# Reading an antibody interface with tail protein X

The target was tail protein X from Aliarcobacter, possibly just one domain of it. Its binding site combined short helices with adjoining loops, mixing charged and hydrophobic side chains. The binder was an antibody Fv with a heavy chain (HC) and a light chain (LC), each numbered sequentially. Every structure and binding effect here was computed, not measured.

Target: MFKYTVTQNTTLDKVIYQFYKNLDDFKVILEANPLLKNKVILEVGDVVNLPILEKKQEVKVKRLWD

Starting design: VH: QVQLVQSGAEVKKPGASVKVSCKASGYTFTDYYIHWVRQAPGQRLEWMGWINPENGETRYSQKFQDRVTITRDTSTTTAYMELSSLRSEDTAVYYCALGGFFRSFGGLYIWGQGTMVTVSS VL: DIVMTQSPDSLAVSLGERATINCKSSQSLYDSKIGLYLLAWYQQKPGQPPNLLIYWADVRASGVPDRFSGSGSGTDFTLTISSLQAEDVAVYYCHQGYSETWTFGGGTKVEIK

Folding the sequences together gives this model.
Amino acid sequence: MFKYTVTQNTTLDKVIYQFYKNLDDFKVILEANPLLKNKVILEVGDVVNLPILEKKQEVKVKRLWD
Amino acid sequence: QVQLVQSGAEVKKPGASVKVSCKASGYTFTDYYIHWVRQAPGQRLEWMGWINPENGETRYSQKFQDRVTITRDTSTTTAYMELSSLRSEDTAVYYCALGGFFRSFGGLYIWGQGTMVTVSS
Amino acid sequence: DIVMTQSPDSLAVSLGERATINCKSSQSLYDSKIGLYLLAWYQQKPGQPPNLLIYWADVRASGVPDRFSGSGSGTDFTLTISSLQAEDVAVYYCHQGYSETWTFGGGTKVEIK
Repeated sequence: MFKYTVTQNTTLDKVIYQFYKNLDDFKVILEANPLLKNKVILEVGDVVNLPILEKKQEVKVKRLWD
Repeated sequence: QVQLVQSGAEVKKPGASVKVSCKASGYTFTDYYIHWVRQAPGQRLEWMGWINPENGETRYSQKFQDRVTITRDTSTTTAYMELSSLRSEDTAVYYCALGGFFRSFGGLYIWGQGTMVTVSS
Repeated sequence: DIVMTQSPDSLAVSLGERATINCKSSQSLYDSKIGLYLLAWYQQKPGQPPNLLIYWADVRASGVPDRFSGSGSGTDFTLTISSLQAEDVAVYYCHQGYSETWTFGGGTKVEIK
């Protein structure tokens, strides 16, 4: 289990993408972060739990609907 | 503080165009989609389209596809919506709103203050 | 485009009573990649922008009172206000963020009876 402390305003999906390079396990990671579930915008000092997961294919181009 | 600030009210004649600006601050502009939504007086919300500010890719509602153009300027962290061939039924408040990094939220969680556009002869 | 149908169009509820608003989509809003429904609810008071209440069908945004709750799955979704307050008089919209083109429901006006 890795932990990331937010250093500037961000969102959970951006943190997940920066760490895992995909969103395939989004729900699993959301469940590891119950204190963040209701926070659309993550603020400085918020801690994100980043479980060790099976490596999945990198999403190289960000798209709203892919 | 995450914020979207829109340009001021506009009065236009039929057949003209309007371009509304949406200045973003408090976050990384290129990371998050900007959407445009309008509302005629007393009417429902209508989604017009989105832009990916990183690469300029857009998608538009079929209703507005022929007349709307959404653009951005990354150096000023500003998005724009231009609506051409204006008609009286285009009289509405036009909002910009902040979407997600991906579609993970599927929602619009920061809204601009709105820009009233009045189309009258 | 995904059609979003809200019912009722308007609703009058006594203070402290329950208000229930329904929303139906023309297709499933389930995103298998993230395991969640891409359905949101907004509150709009006169002269104001919409305000996000609920996302992922049942998650309250931060700062939204506990009396607001969302439920549903597939194509059928519900917004419930468990004990209506005077400040809850507004128009409520459902919204899908599933497809590449987004759509809103027609809105439900909630009033005090």

Each trial was compared with the template, meaning the best design so far. Residues marked HC or LC belong to the binder, and unmarked ones to the target.

## Trial 1: HC F102V + HC S104K + LC I34V + LC A61E

In CDR-H3, HC Phe102 packed against Tyr17, Leu23 and Lys62, and both its backbone and HC Ser104 hydrogen-bonded to Asp13. HC Ser104 and LC Ile34 touched Phe26, while LC Ala61 grazed Asn38.

The combination was a predicted setback. No reliable binding pose emerged, so no single change could be blamed.

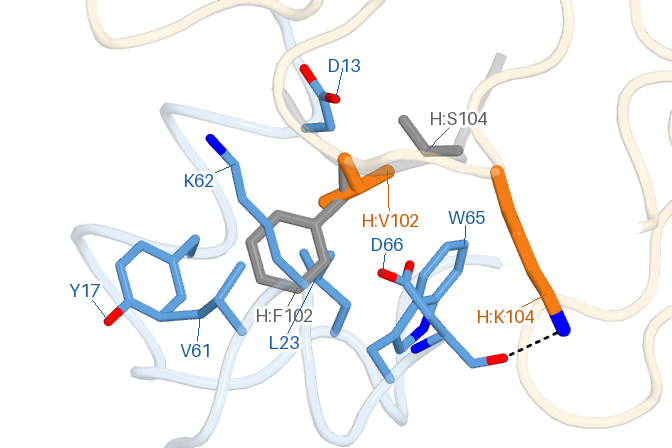
HC F102V + HC S104K near Asp13, Tyr17 and Leu23, with old side chains gray, new ones orange and target residues blue. The close-ups each come from a single predicted structure, whose polar contacts are dashed; the discussion ignores those that don't recur across predictions.

## Trial 2: HC F102E

This trial replaced the same ring, which lay against Tyr17, Leu23 and Lys62, with an acid.

The binder was expected to grip more loosely than the template. HC Glu102 kept only Leu23 and lost the backbone bond to Asp13. In this setting, nothing seemed to compensate for those losses.

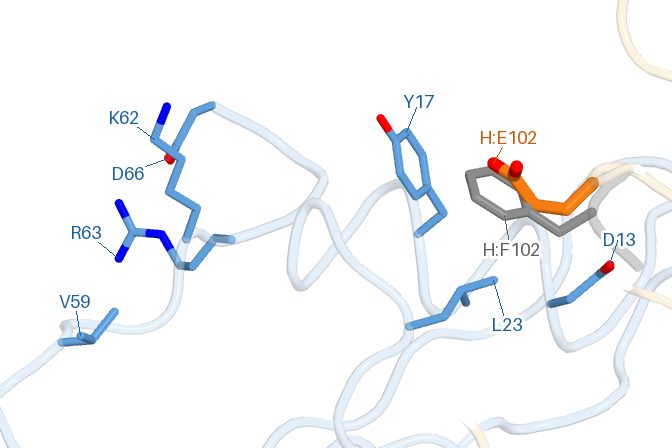
HC F102E near Asp13, Tyr17 and Leu23.

## Trial 3: LC K33N

LC Lys33, in CDR-L1, brushed Leu23, Asp24, Val59 and Asp66.

The change likely made a looser binder. Asparagine kept most of these faint contacts, but losing a positive charge near acidic residues may have cost some attraction.

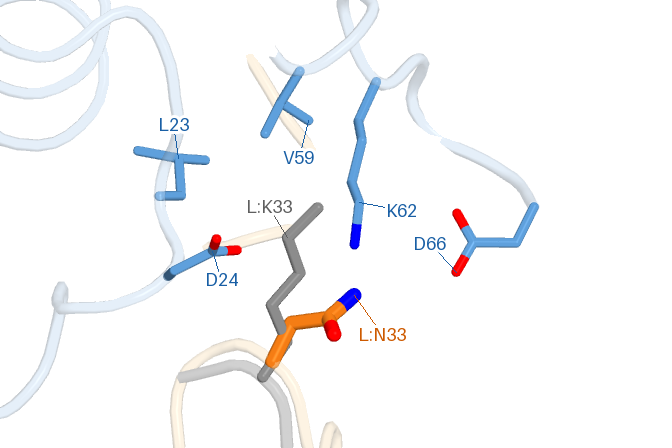
LC K33N near Leu23, Asp24 and Asp66.

## Trial 4: HC Y33S + HC E57V + HC R59A + HC F105E

HC Tyr33 lay against Arg63 and Leu64, HC Glu57 formed a salt bridge with Arg63, and HC Phe105 touched Val40. HC Arg59 had no steady partner.

The predicted verdict was destabilizing for binding, and the pose became uncertain. Removing aromatic packing and a salt bridge together may have been too much.

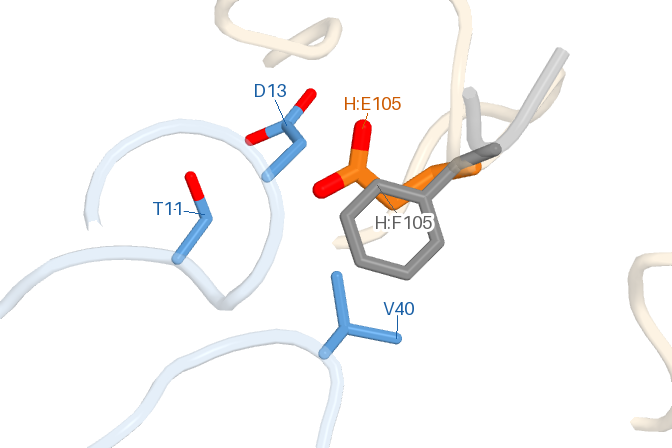
HC F105E near Thr11, Asp13 and Val40.

## Trial 5: HC Y32Q

HC Tyr32, in CDR-H1, packed against Thr11 and hydrogen-bonded to it, including to its backbone.

Carrying glutamine, the binder was predicted to attach more firmly, and it became the template. HC Gln32 retained hydrogen bonding to Thr11, while HC Phe105 gained contact with Asp13. The slimmer polar side chain perhaps let CDR-H3 settle closer.

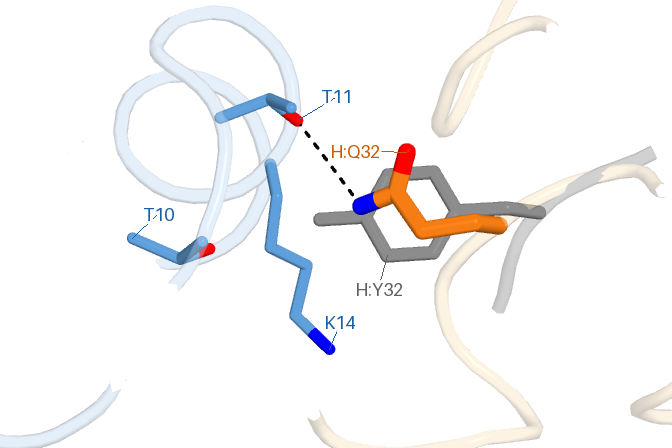
HC Y32Q near Thr10, Thr11 and Lys14.

## Trial 6: HC F101W

HC Phe101, in CDR-H3, rested against Asp13, Lys14 and Tyr17 on a target helix.

Tryptophan was a large predicted setback. It kept those partners, but HC Phe102 lost Tyr17 and HC Ser104 stopped packing against Asp13. The larger ring probably displaced these particular neighbors.

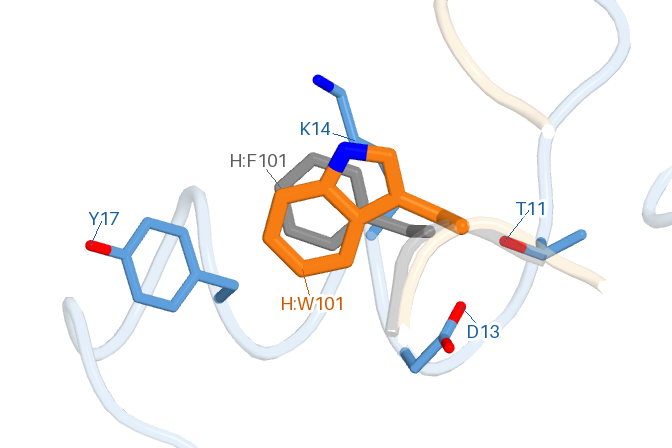
HC F101W near Asp13, Lys14 and Tyr17.

## Trial 7: HC D31Q

HC Asp31, in CDR-H1, packed against Lys14 and formed a salt bridge with it.

With glutamine there, the modelled grip was far looser, and no dependable pose was found. This template may have relied on the charge pair to position itself.

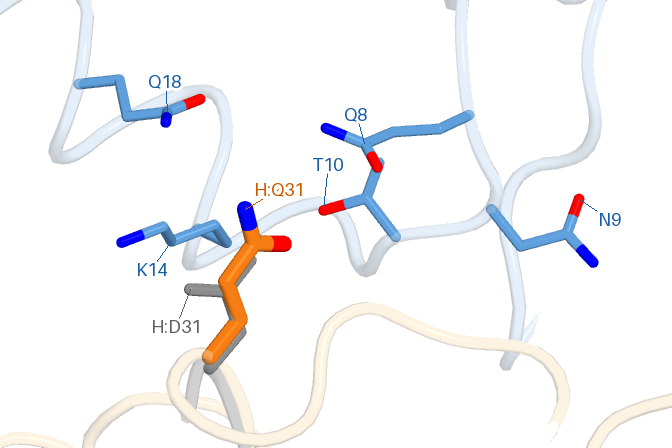
HC D31Q near Thr10, Lys14 and Gln18.

## Trial 8: LC G35Y + LC R60T

LC Gly35 in CDR-L1 skimmed Lys27, and the backbone of LC Arg60 in CDR-L2 hydrogen-bonded to Asn38.

The pair likely made a looser binder. LC Tyr35 packed against Lys27, but the Asn38 bond disappeared and HC Phe105 lost Asp13. The added contact apparently did not repay the losses.

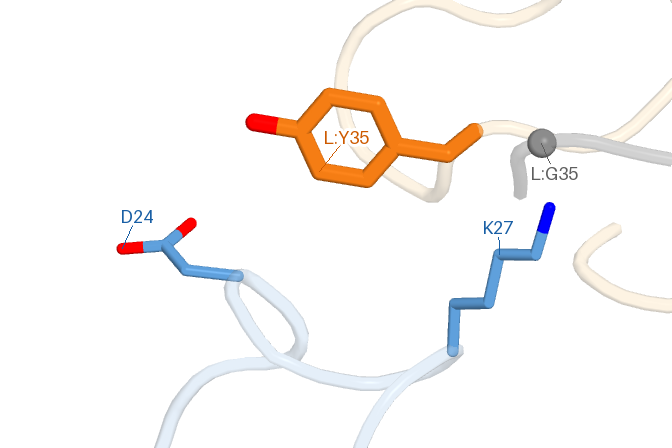
LC G35Y near Asp24 and Lys27.

## Trial 9: HC F105L + LC G35W

HC Phe105 spanned Asp13 and Val40, while LC Gly35 had only slight contact with Lys27.

The variant was computed to be strongly destabilizing for binding, with no trustworthy pose. Leucine may have underfilled the ring's space, or tryptophan may have crowded the glycine position.

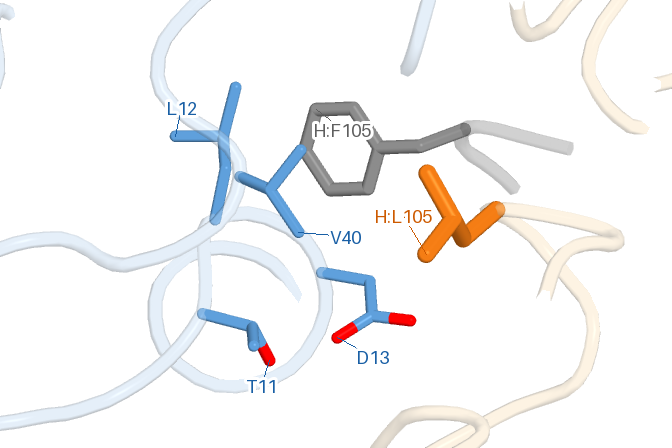
HC F105L near Thr11, Asp13 and Val40.

## Trial 10: HC F102E + HC S104A

HC Phe102 touched Tyr17 and Leu23, and HC Ser104 touched Asp13 and Phe26. Both hydrogen-bonded to Asp13.

The binder was predicted to attach more firmly, and both changes entered the template. HC Glu102 lost Tyr17 but kept Leu23 and, unlike in trial 2, its backbone bond. HC Ala104 gave up serine's hydrogen bond but preserved the packing, and its methyl group plausibly suited Phe26. Because HC Gln32 was also new since trial 2, alanine alone could not be credited.

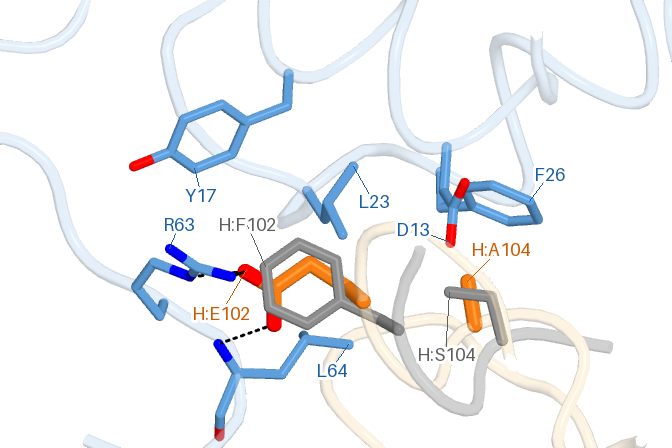
HC F102E + HC S104A near Asp13, Tyr17, Leu23 and Phe26.

## Trial 11: HC D31Q + HC F101W + HC R103G + HC Y109F

HC Asp31 paired with Lys14, and HC Phe101 lay against Asp13, Lys14 and Tyr17. HC Arg103 now only grazed Asp13, while HC Tyr109 covered Thr11, Val40 and Ile41.

The set was a predicted improvement and became the template. HC Gln31 touched Lys14 without a salt bridge, and both new rings kept their predecessors' partners. Asp13 now bonded to the backbones of HC Trp101 and HC Ala104 instead of HC Glu102, which moved from Leu23 to Tyr17. HC Gln32 gained packing against Thr11, and LC Leu36 lost Phe26.

Two of these changes had hurt when made alone. Flexible HC Gly103 and the earlier CDR-H3 changes may have let the loop accommodate tryptophan, though no trial isolated this.

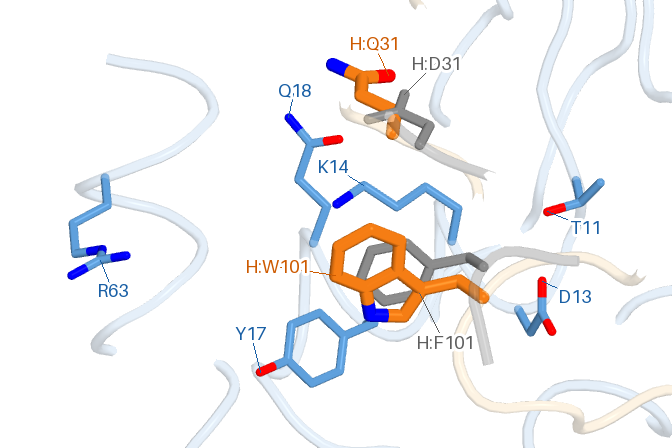
HC F101W + HC D31Q near Asp13, Lys14 and Tyr17.

## Trial 12: HC E102I + LC K33W

HC Glu102 rested against Tyr17, and LC Lys33 now formed a salt bridge with Asp24.

The expected grip was much looser, and the pose was unresolved. Losing the lysine's charge would fit trial 3, although isoleucine might also have disturbed CDR-H3.

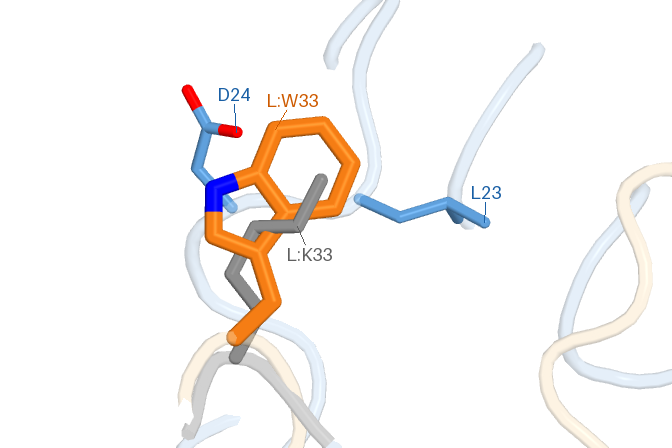
LC K33W near Leu23 and Asp24, with the variant laid onto the template's pose.

## Trial 13: HC T28L

HC Thr28, in CDR-H1, hydrogen-bonded to Gln8.

The change likely made the binder neither tighter nor looser, and it was not kept. Leucine packed against Gln8, and HC Gln31 gained a hydrogen bond to Lys14, apparently an even trade.

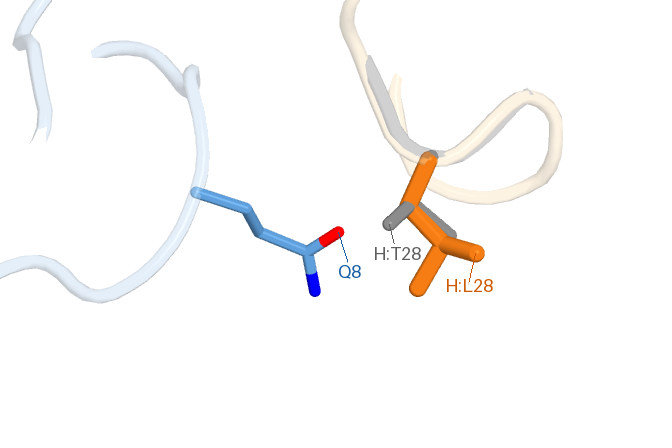
HC T28L beside Gln8.

## Trial 14: HC T28A + HC Q31E + HC A104R + LC Y55F

HC Thr28 bonded to Gln8, HC Gln31 touched Lys14, and HC Ala104 sat against Asp13 and Phe26. Framework LC Tyr55 hydrogen-bonded to the backbones of Lys37 and Lys39.

The predicted verdict was strongly destabilizing for binding. HC Ala28 and LC Phe55, lacking hydroxyls, lost their bonds, and HC Glu31 formed no salt bridge. HC Arg104 reached Leu23 but lost the backbone bond to Asp13, while HC Glu102 lost Tyr17. Missing hydrogen bonds and crowding could both have contributed.

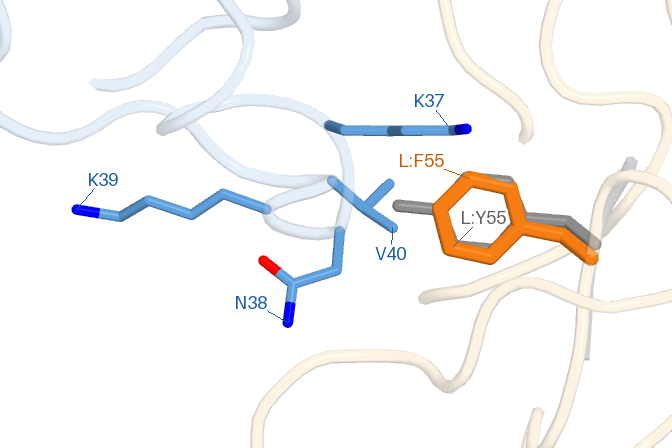
LC Y55F near Lys37, Asn38, Lys39 and Val40.

## Trial 15: HC Y27D + HC F105P + LC L36I + LC S62L

HC Tyr27 packed against Asn9, and HC Phe105 against Asp13 and Val40. LC Leu36 grazed Leu30, and LC Ser62 shared a backbone hydrogen bond with Asn38.

The binder was predicted to attach far less firmly, without a credible pose. Losing both rings, or constraining CDR-H3 with proline, could have been responsible.

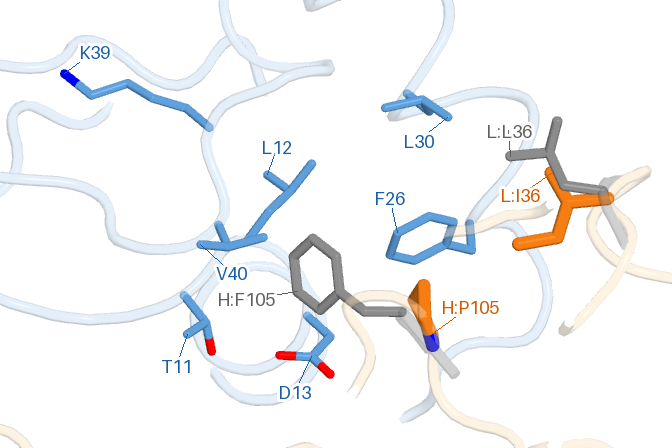
HC F105P + LC L36I near Asp13, Leu30 and Val40, with the variant laid onto the template's pose.

## Trial 16: HC Y27K

This trial changed only HC Tyr27, the CDR-H1 ring against Asn9.

Lysine was a large predicted setback. It merely brushed Gln8, while HC Gly26 lost its backbone bond to Asn9 and HC Val2 lost Asn9 and Ile41. New contacts, including a salt bridge from HC Glu54 to Lys14, did not compensate. The ring had probably braced this corner of the interface.

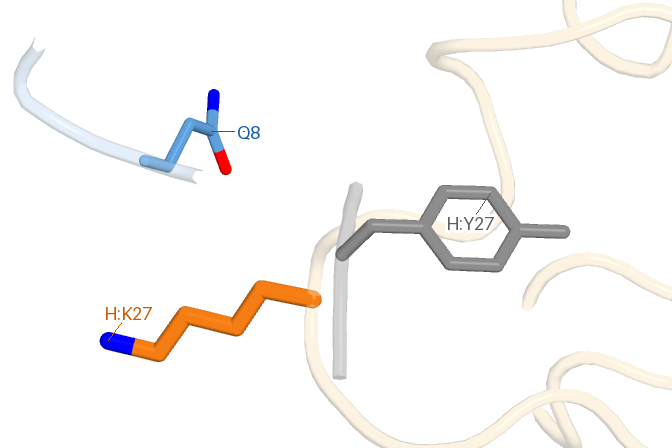
HC Y27K near Gln8, with the old binder laid onto the new pose.

## What this target wants from a binder

The best design came from trial 11 and was predicted to bind far better than the start, with a confidently modelled interface. It carried HC D31Q + Y32Q + F101W + F102E + R103G + S104A + Y109F and an unchanged LC.

Final design: VH: QVQLVQSGAEVKKPGASVKVSCKASGYTFTQQYIHWVRQAPGQRLEWMGWINPENGETRYSQKFQDRVTITRDTSTTTAYMELSSLRSEDTAVYYCALGGWEGAFGGLFIWGQGTMVTVSS VL: DIVMTQSPDSLAVSLGERATINCKSSQSLYDSKIGLYLLAWYQQKPGQPPNLLIYWADVRASGVPDRFSGSGSGTDFTLTISSLQAEDVAVYYCHQGYSETWTFGGGTKVEIK

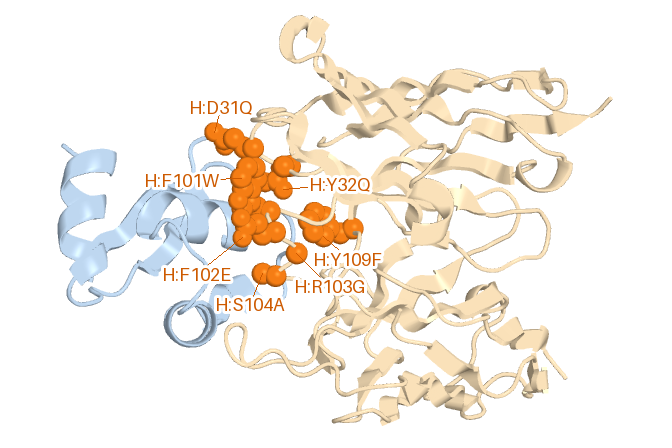
The final complex, with the target pale blue, the binder pale orange and changed side chains as orange spheres.

The predictions favored a CDR-H3 that offered backbone hydrogen bonds to Asp13, with aromatic rings at HC 101 against Lys14 and Tyr17 and at HC 105 and 109 against Val40. They also favored small residues at HC 103 and 104, though only in combination with other changes. In CDR-H1, they supported tyrosine at HC 27 against Asn9 and glutamine at HC 32 against Thr11, while HC 28 tolerated threonine or leucine.

On the LC, the favored design kept a positive charge at 33 for Asp24, hydrophobic residues at 34 and 56 against Phe26, and the hydroxyl of LC Tyr55 for the target's backbone.

The predictions argued against removing the ring at HC 27 or the charge at LC 33. Variants that replaced HC Phe105, or put bulk at HC 104 or LC 35, also fared worse, always alongside other changes. HC Gln31, HC Trp101 and HC Glu102 were favored only in combination, so they are best not borrowed singly.